A tryptophan on a loop of the target, a nuclease from Rhodospirillales, was the most distinctive residue of the site occupied by a 78-residue minibinder. All structures and binding effects described here were computed rather than measured, and may be mistaken.

Target sequence: MRYKTLHTSFTLGAVLLLLSATPSLSNGLSVPADVIAIYESDTVLVDAYPWPGMTLRVVVRLASLDVPRTPGQCQAESKRAAAARRFTERRIGSLISLNGVRDGDDAGSVRANISTQEGMDLAQLLIQSNFARPHDGGESKGWCRN

Starting binder: QRSLEEMAETMAAFLNALAADSGDEVDDGGDDAALSEETLDRLMKYAIERGNFTLDLTDVTDSRELVEKIEAVLDELE

The two are predicted to dock like this:
Amino acid sequence: MRYKTLHTSFTLGAVLLLLSATPSLSNGLSVPADVIAIYESDTVLVDAYPWPGMTLRVVVRLASLDVPRTPGQCQAESKRAAAARRFTERRIGSLISLNGVRDGDDAGSVRANISTQEGMDLAQLLIQSNFARPHDGGESKGWCRN
Amino acid sequence: QRSLEEMAETMAAFLNALAADSGDEVDDGGDDAALSEETLDRLMKYAIERGNFTLDLTDVTDSRELVEKIEAVLDELE
């Protein structure tokens, strides 16, 4: 007799395996950091703590964001960039979390999402205040009215 | 909630992200973008034993210079 009640036991084991297959929500890198300086609305100098007792001073740039730059391609962009930088200065706080860390554009930098101490996403704060636009690889409108 | 393994993976990923640059001449398949496992082990042992490791990486110009700076600091501390 090849089939016995033993196969019912294997079915219970399969259910347990399915429960252990949790979605990997975030293979996301979460690193605490202290803010040292604000360079641009989306670019900050930090002391990052990727390991207890380890402090790395590095540049962090927000991921997936289009911001006005200083100097701008026009006076309107330069003024918007200065206002955006002051917004970041007021909202970022001194203690942050770097999330979803990925390769930076240059050695000594990373791209990341930034969570404030209050748990707010800095990129979303900038977008909601009209200091930034999502960057999805599409056409950029720029930051100059003309 | 972070295990030692998760902490090591976090440190490795962060350092490798820092080592990456936009120079896309990747002849050795990402060797320039990665710290060796041996160097990461040395960093972990140092952090556990000494408790303080501080490094400014804002003055490096490429991934090689970053790796050299890290290894030079480890050599001085040992």
């Amino acid at each position: 007799m090849r089939y016995k009640t033993l196969h019912t036991s294997f079915t219970l084991g399969a259910v347990l395996l399915l429960l252990s297959a949790t979605p990997s929500l975030s293979n996301g890198l979460s690193v605490p950091a202290d803010v040292i300086a604000i360079y641009e609305s989306d670019t900050v100098l930090v002391d990052a703590y990727p390991w207890p007792g380890m402090t790395l001073r590095v540049v962090v740039r927000l991921a997936s964001l289009d911001v006005p730059r200083t100097p701008g391609q026009c006076q309107a962009e330069s003024k918007r960039a200065a206002a955006a930088r002051r917004f970041t200065e007021r909202r970022i706080g001194s203690l942050i979390s770097l999330n979803g860390v990925r390769d930076g554009d240059d050695a000594g930098s990373v791209r990341a999402n930034i969570s404030t101490q209050e748990g707010m996403d800095l990129a979303q704060l900038l977008i909601q205040s009209n200091f930034a636009r999502p960057h999805d690889g599409g056409e950029s409108k720029g930051w100059c009215r003309n | 909630q972070r295990s030692l393994e998760e902490m090591a993976e976090t440190m490795a990923a962060f350092l490798n992200a820092l080592a990456a640059d936009s120079g896309d001449e990747v002849d050795d398949g990402g060797d320039d973008a990665a710290l060796s496992e041996e160097t990461l082990d040395r960093l972990m042992k140092y952090a556990i034993e000494r408790g303080n490791f501080t490094l400014d990486l804002t003055d490096v110009t490429d991934s090689r210079e970053l790796v050299e700076k890290i290894e030079a600091v480890l050599d001085e501390l040992e």

Binder helices 1 and 2 surrounded target Trp51, while binder Phe14 and Leu18 lay on a largely hydrophobic surface. A binder strand paired with the target backbone from Gly53 to Arg57. Each variant was made from the current lead, initially this starting design.

## Variant 1

After Ala8Phe, Ala20Gly, Gly51Pro and Phe53Met, the binder was predicted to hold the target more loosely than the current lead did. Binder Phe8 settled against target Trp51, and Met53 preserved the strand pairing. However, binder Gly20 lost the backbone hydrogen bond to target Ala107, and nearby Ser22 lost a bond to target Asp105. Glycine may have loosened this loop, although no change was isolated. None was kept.

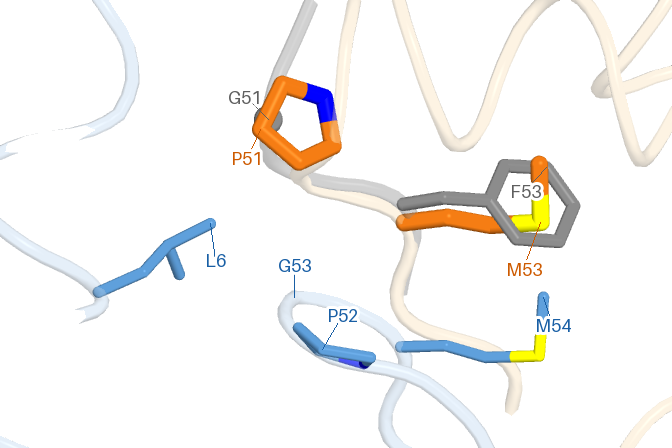
Phe53Met and Gly51Pro near target Pro52, Gly53 and Met54, with old side chains gray, new ones orange and target residues blue. These views use one predicted model apiece and draw its polar contacts as dashes; the text follows the consensus of the predictions, so the two can differ.

## Variant 2

Predicted binding under Leu18Glu and Asp62Ser was severely impaired, and both were discarded. In helix 1, binder Leu18 had rested against target Val58, Gly108, Ser109 and Val110. Glutamate hydrogen-bonded to the backbone there but gave up both valines, suggesting that a charge suited this hydrophobic patch poorly. Binder loop position 62 only grazed target Ala107 before and after.

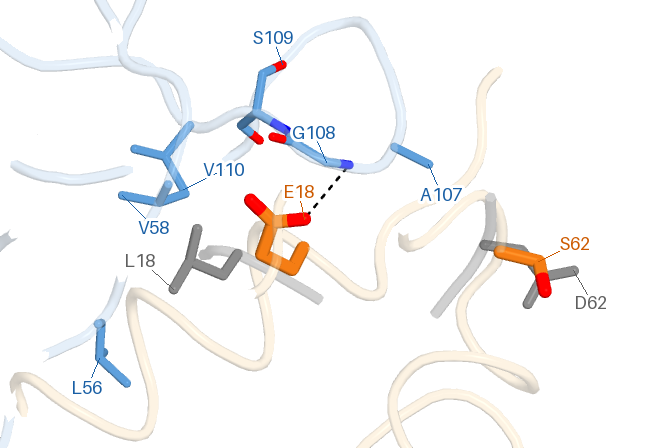
Leu18Glu and Asp62Ser with target Leu56, Val58 and Ala107 to Val110.

## Variant 3

Applied to the current lead, Ala13Leu, Leu43Ala, Asn52Asp and Phe53Gly strongly disfavored modelled binding and were dropped. The binder could not be placed reliably, so its new contacts were unknown. Binder Leu43 and Phe53 had both covered target Met54, and shrinking them together may have removed hydrophobic support for the paired strand.

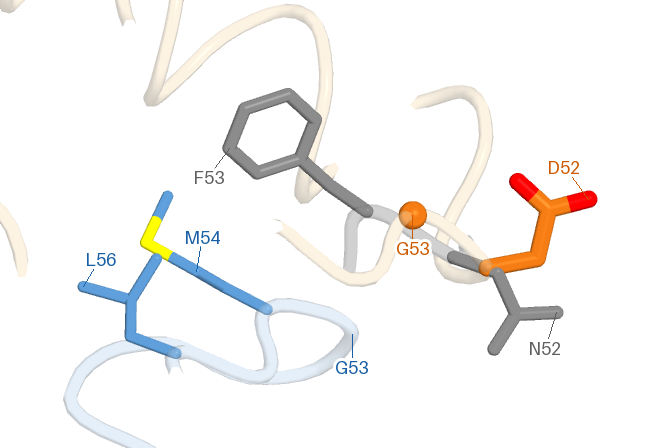
Phe53Gly and Asn52Asp, overlaid on the earlier pose, with target Gly53, Met54 and Leu56.

## Variant 4

As a result of Ala13Asn, predicted affinity was neither appreciably gained nor lost, and the current lead stood. This helix 1 residue exchanged a nonpolar contact with target Leu29 for a hydrogen bond to the backbone of target Val101, and the pose shifted. The two interactions may have been of similar value.

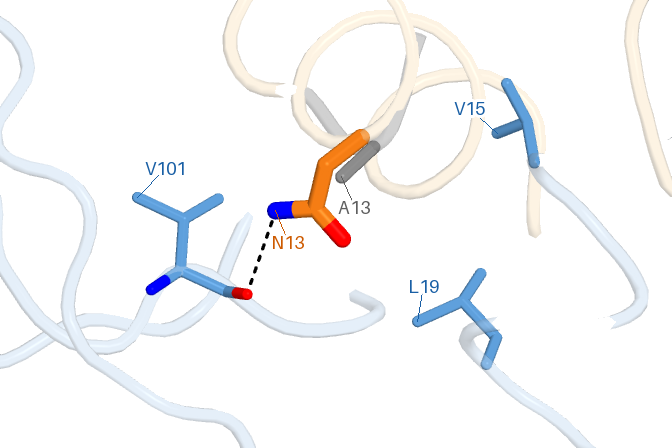
Ala13Asn with target Val15, Leu19 and Val101.

## Variant 5

With Ala17Ser and Leu57Phe, the binder outperformed the current lead in the predictions and replaced it. Just beyond the binder strand, Phe57 retained the backbone bond to target Arg57 and the contact with Val58, and also reached target Leu56. Binder Ser17 lay against target Arg102, as alanine had. Target Val58 gained binder Phe14 as a neighbor and lost Thr58. Fuller hydrophobic coverage by the ring was a plausible cause, but the changes were not separated.

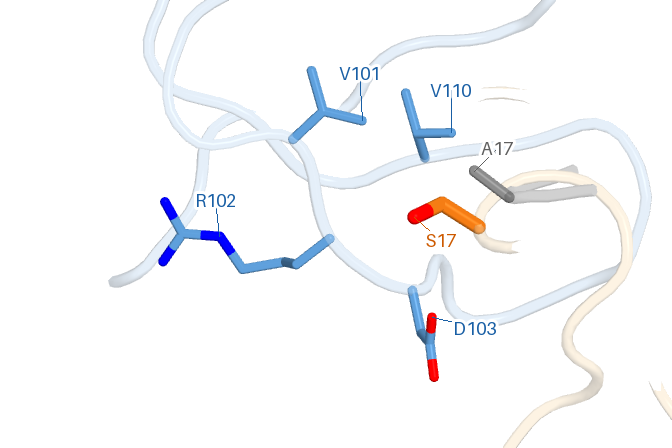
Ala17Ser with target Val101, Arg102, Asp103 and Val110.

## Variant 6

Once Thr54Val was introduced, the binder was expected to bind more tightly, and the change was carried forward. Both side chains sat on the binder strand against target Thr55. Valine replaces a hydroxyl with a methyl and suits strands well, which may have improved the fit. Elsewhere, binder Ala8 and Met11 gained contacts with target Trp51 and Pro50, respectively, and the backbone of binder Met44 hydrogen-bonded to that tryptophan.

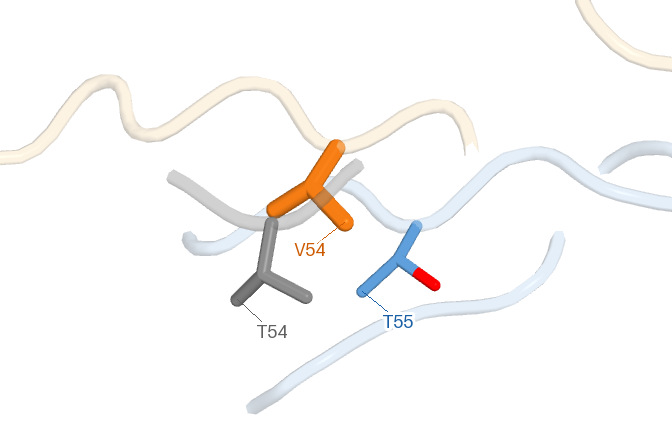
Thr54Val beside target Thr55.

## Variant 7

After Arg2Pro and Ala19Leu, the modelled binder held the target more tightly and became the current lead. Near the binder's N terminus, Arg2 had made no lasting contact, whereas proline set its nonpolar ring against target Leu29. Binder loop position 19 still only brushed target Ala107, but nearby Ser17 gained a backbone hydrogen bond to target Gly104. Either change could have contributed.

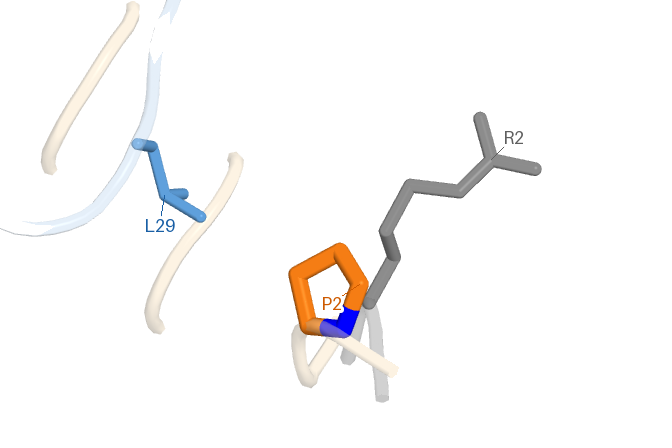
Arg2Pro beside target Leu29.

## Variant 8

Computed binding under Met11Leu and Thr58Trp was impaired, so neither was retained. In helix 1, binder Leu11 kept methionine's contacts with target Pro50, Trp51 and Met54. Binder Trp58 pressed against target Leu45 and Arg57, which threonine had only skimmed. Meanwhile, binder Leu15 lost target Leu56, and binder Asp56 lost target Arg57. The bulky ring may have made its contacts at the expense of existing ones.

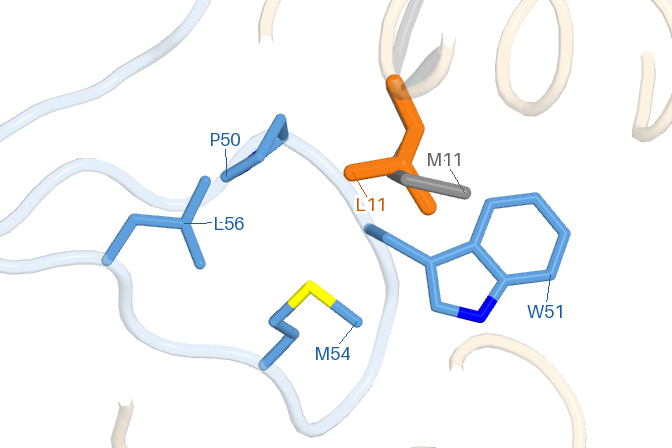
Met11Leu with target Pro50, Trp51, Met54 and Leu56.

## Variant 9

Applied to the current lead, the reversions Val54Thr and Phe57Leu disfavored predicted binding and were rejected. Binder Thr54 still met target Thr55, but binder positions 55 and 57 both lost target Leu56, and Phe14 lost target Val110. This agreed with the earlier benefit of valine, without establishing a separate contribution from Phe57.

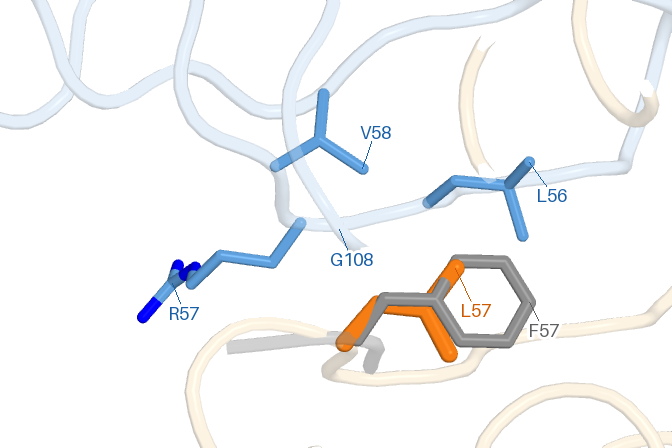
Phe57Leu with target Leu56, Arg57, Val58 and Gly108.

## Variant 10

As a result of Met7Tyr and Thr58Trp, much predicted affinity was lost, and the pair was set aside. No dependable pose emerged. In helix 1, binder Met7 had fitted against target Trp51 and Pro52, where a rigid ring might fit less well than a flexible chain. Variant 8 had remained docked with Trp58, which cast suspicion on tyrosine or on the combination.

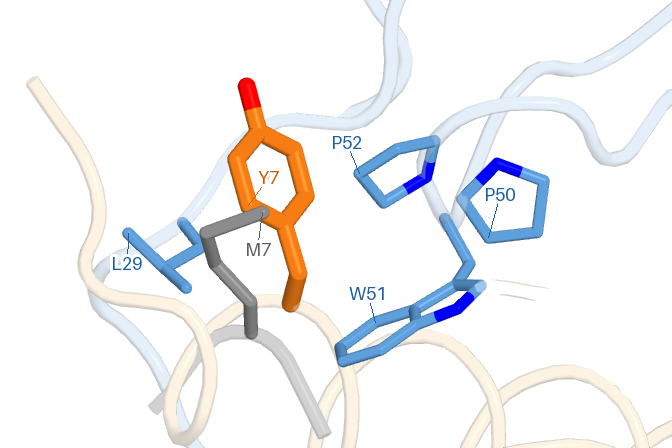
Met7Tyr, overlaid on the earlier pose, with target Leu29, Pro50, Trp51 and Pro52.

## Variant 11

With Ser17Asp, Leu18Lys, Phe53Ile and Val54Phe, the binder was predicted to underperform the current lead by a wide margin, and nothing was kept. Binder Asp17 brought a negative charge close to target Asp103, and Lys18 held none of leucine's contacts. The pose shifted, and binder Ala20 lost its backbone bond to target Ala107. Binder Ile53 and Phe54 stayed against the target strand, so the new charges in helix 1 were the likelier cause.

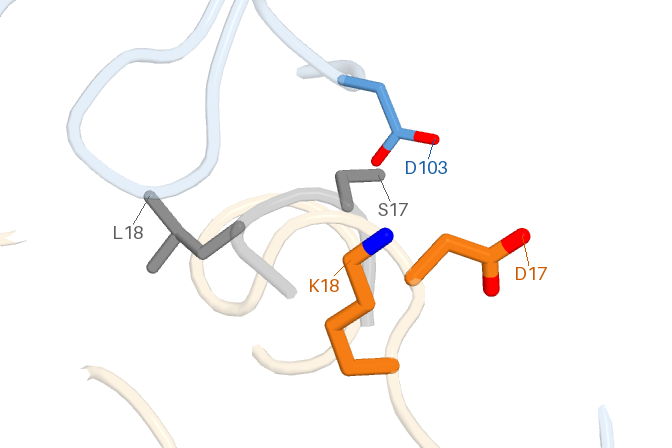
Leu18Lys and Ser17Asp with target Asp103.

## Variant 12

Once Asp21Lys was introduced, the binder was expected to bind about as before, and the current lead remained. In the loop after helix 1, aspartate had lain against target Asp106 and Ala107, whereas lysine only grazed target Asp103. A positive charge might suit this acidic loop, but lysine apparently engaged it too little to help.

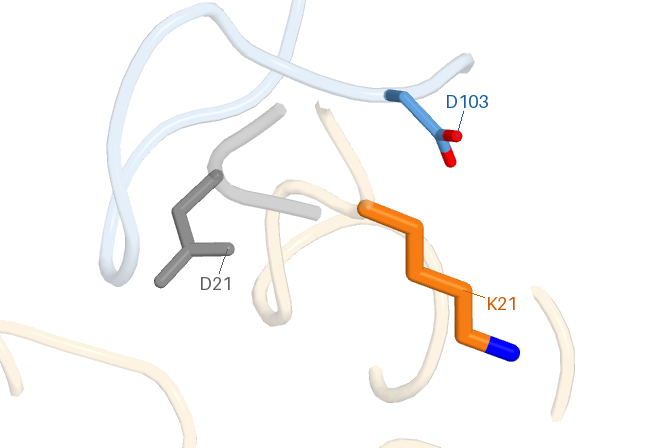
Asp21Lys with target Asp103.

## Variant 13

After Met11Leu alone, the binder was predicted to hold the target about as tightly as the current lead, which was retained. Leucine preserved the hydrophobic contacts with target Pro50, Trp51 and Met54, although binder Leu15 again lost target Leu56. This tolerance pointed to Thr58Trp as the probable liability in variant 8.

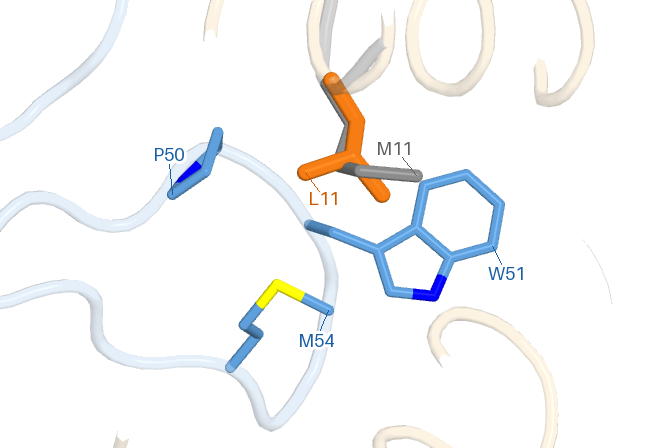
Met11Leu with target Pro50, Trp51 and Met54.

## Variant 14

Predicted binding under Leu4Arg, Ala13Asn, Ala20Pro and Asn52Gly was improved, and all four were carried forward. Binder Pro20, lacking a backbone NH, gave up alanine's hydrogen bond to target Ala107 and traded contact with target Asp103 for Asp106 and Ala107. Binder Asn13 and Thr10 gained hydrogen bonds to the backbones of target Val101 and Leu29, respectively.

Binder Arg4 lay against target Trp51 as leucine had, and binder position 52 remained peripheral. Loop stiffening and the new bonds may have helped, but credit could not be assigned, and Ala13Asn alone had been neutral in an earlier background.

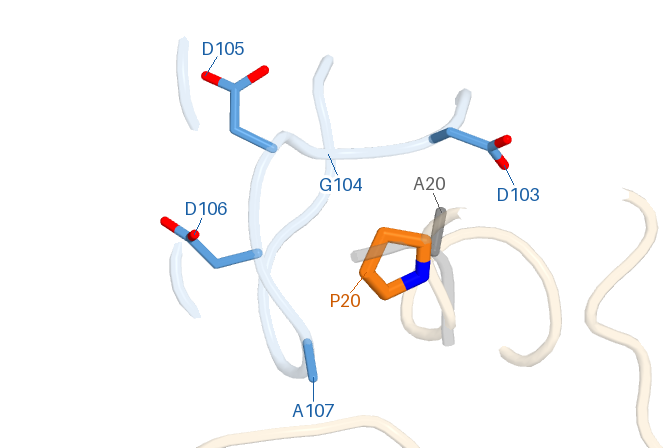
Ala20Pro beside target Asp103 to Ala107.

## Variant 15

Applied to the current lead, Ala8Asp, Asp56Glu, Phe57Met and Leu66Phe strongly disfavored computed binding and were discarded. Binder Glu56 and Met57 maintained the contacts with target Arg57 and Val58. Binder Asp8 placed a charge against target Trp51, which lost its hydrogen bond to binder Met44, and Phe66 in helix 3 lost leucine's contact with target Ala107. Disturbance at either target loop could have been responsible.

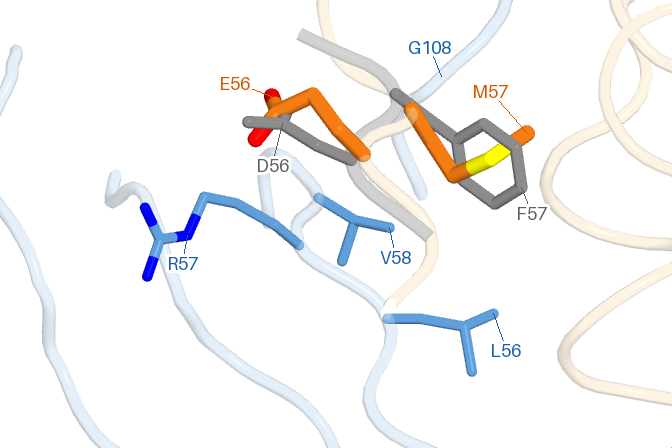
Phe57Met and Asp56Glu with target Leu56, Arg57, Val58 and Gly108.

## Variant 16

As a result of Lys45Glu and Leu66Val, predicted affinity was essentially unchanged, and neither was kept. Binder position 45 in helix 2 made no stable target contact with either charge. Binder Val66 still reached target Ala107, suggesting that a smaller aliphatic residue sufficed. Binder Val60 lost that alanine, while Phe57 gained target Leu56 and Gly108.

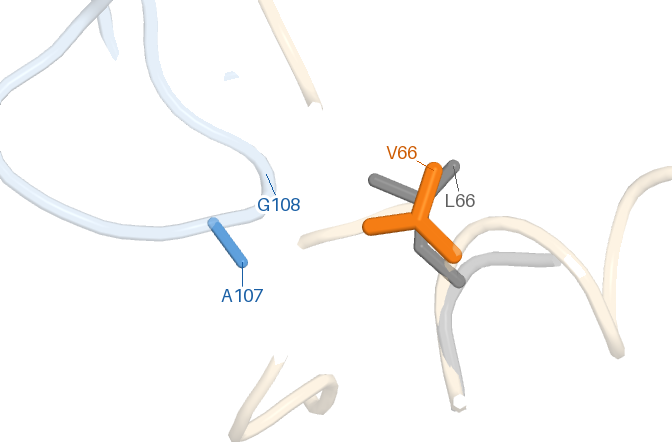
Leu66Val with target Ala107 and Gly108.

## The resulting design

Variant 14 was the best overall, with predicted binding far better than at the start. It carried Arg2Pro, Leu4Arg, Ala13Asn, Ala17Ser, Ala19Leu, Ala20Pro, Asn52Gly, Thr54Val and Leu57Phe.

Final binder: QPSREEMAETMANFLNSLLPDSGDEVDDGGDDAALSEETLDRLMKYAIERGGFVLDFTDVTDSRELVEKIEAVLDELE

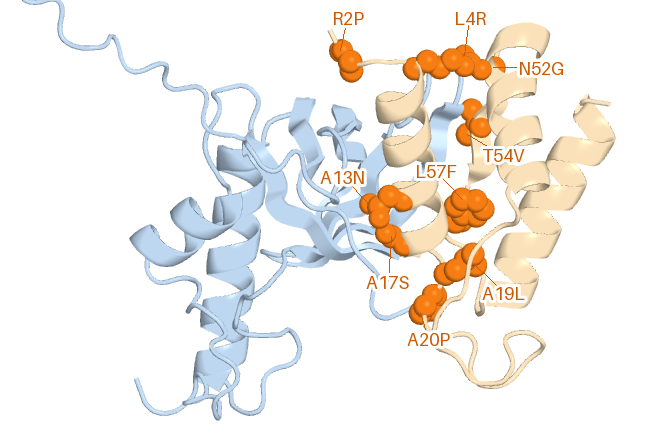
The final complex, with the target pale blue, the binder pale orange and side chains that differ from the start as orange spheres.

## What the predictions favored

The predictions favored a hydrophobic face on helix 1. Binder Leu18 covered target Val58 and Val110, alongside the extensively buried aromatic Phe14, which was never varied. Binder Met7, Met11, Met44 and Ile48 gave target Trp51 nonpolar surroundings, with leucine also acceptable at position 11.

They also favored backbone pairing through binder positions 53, 55 and 57, with valine rather than threonine at 54, the only gain traced to a single change. Phenylalanine at 57, a small neutral serine at 17 and prolines at 2 and 20 were supported only in combinations.

The features to avoid, all inferred from variants with several changes, were a charge at binder position 18, acidic residues at 8 or 17, bulky aromatics at 7, 58 or 66, glycine at 20, and loss of the large hydrophobic side chains around target Met54.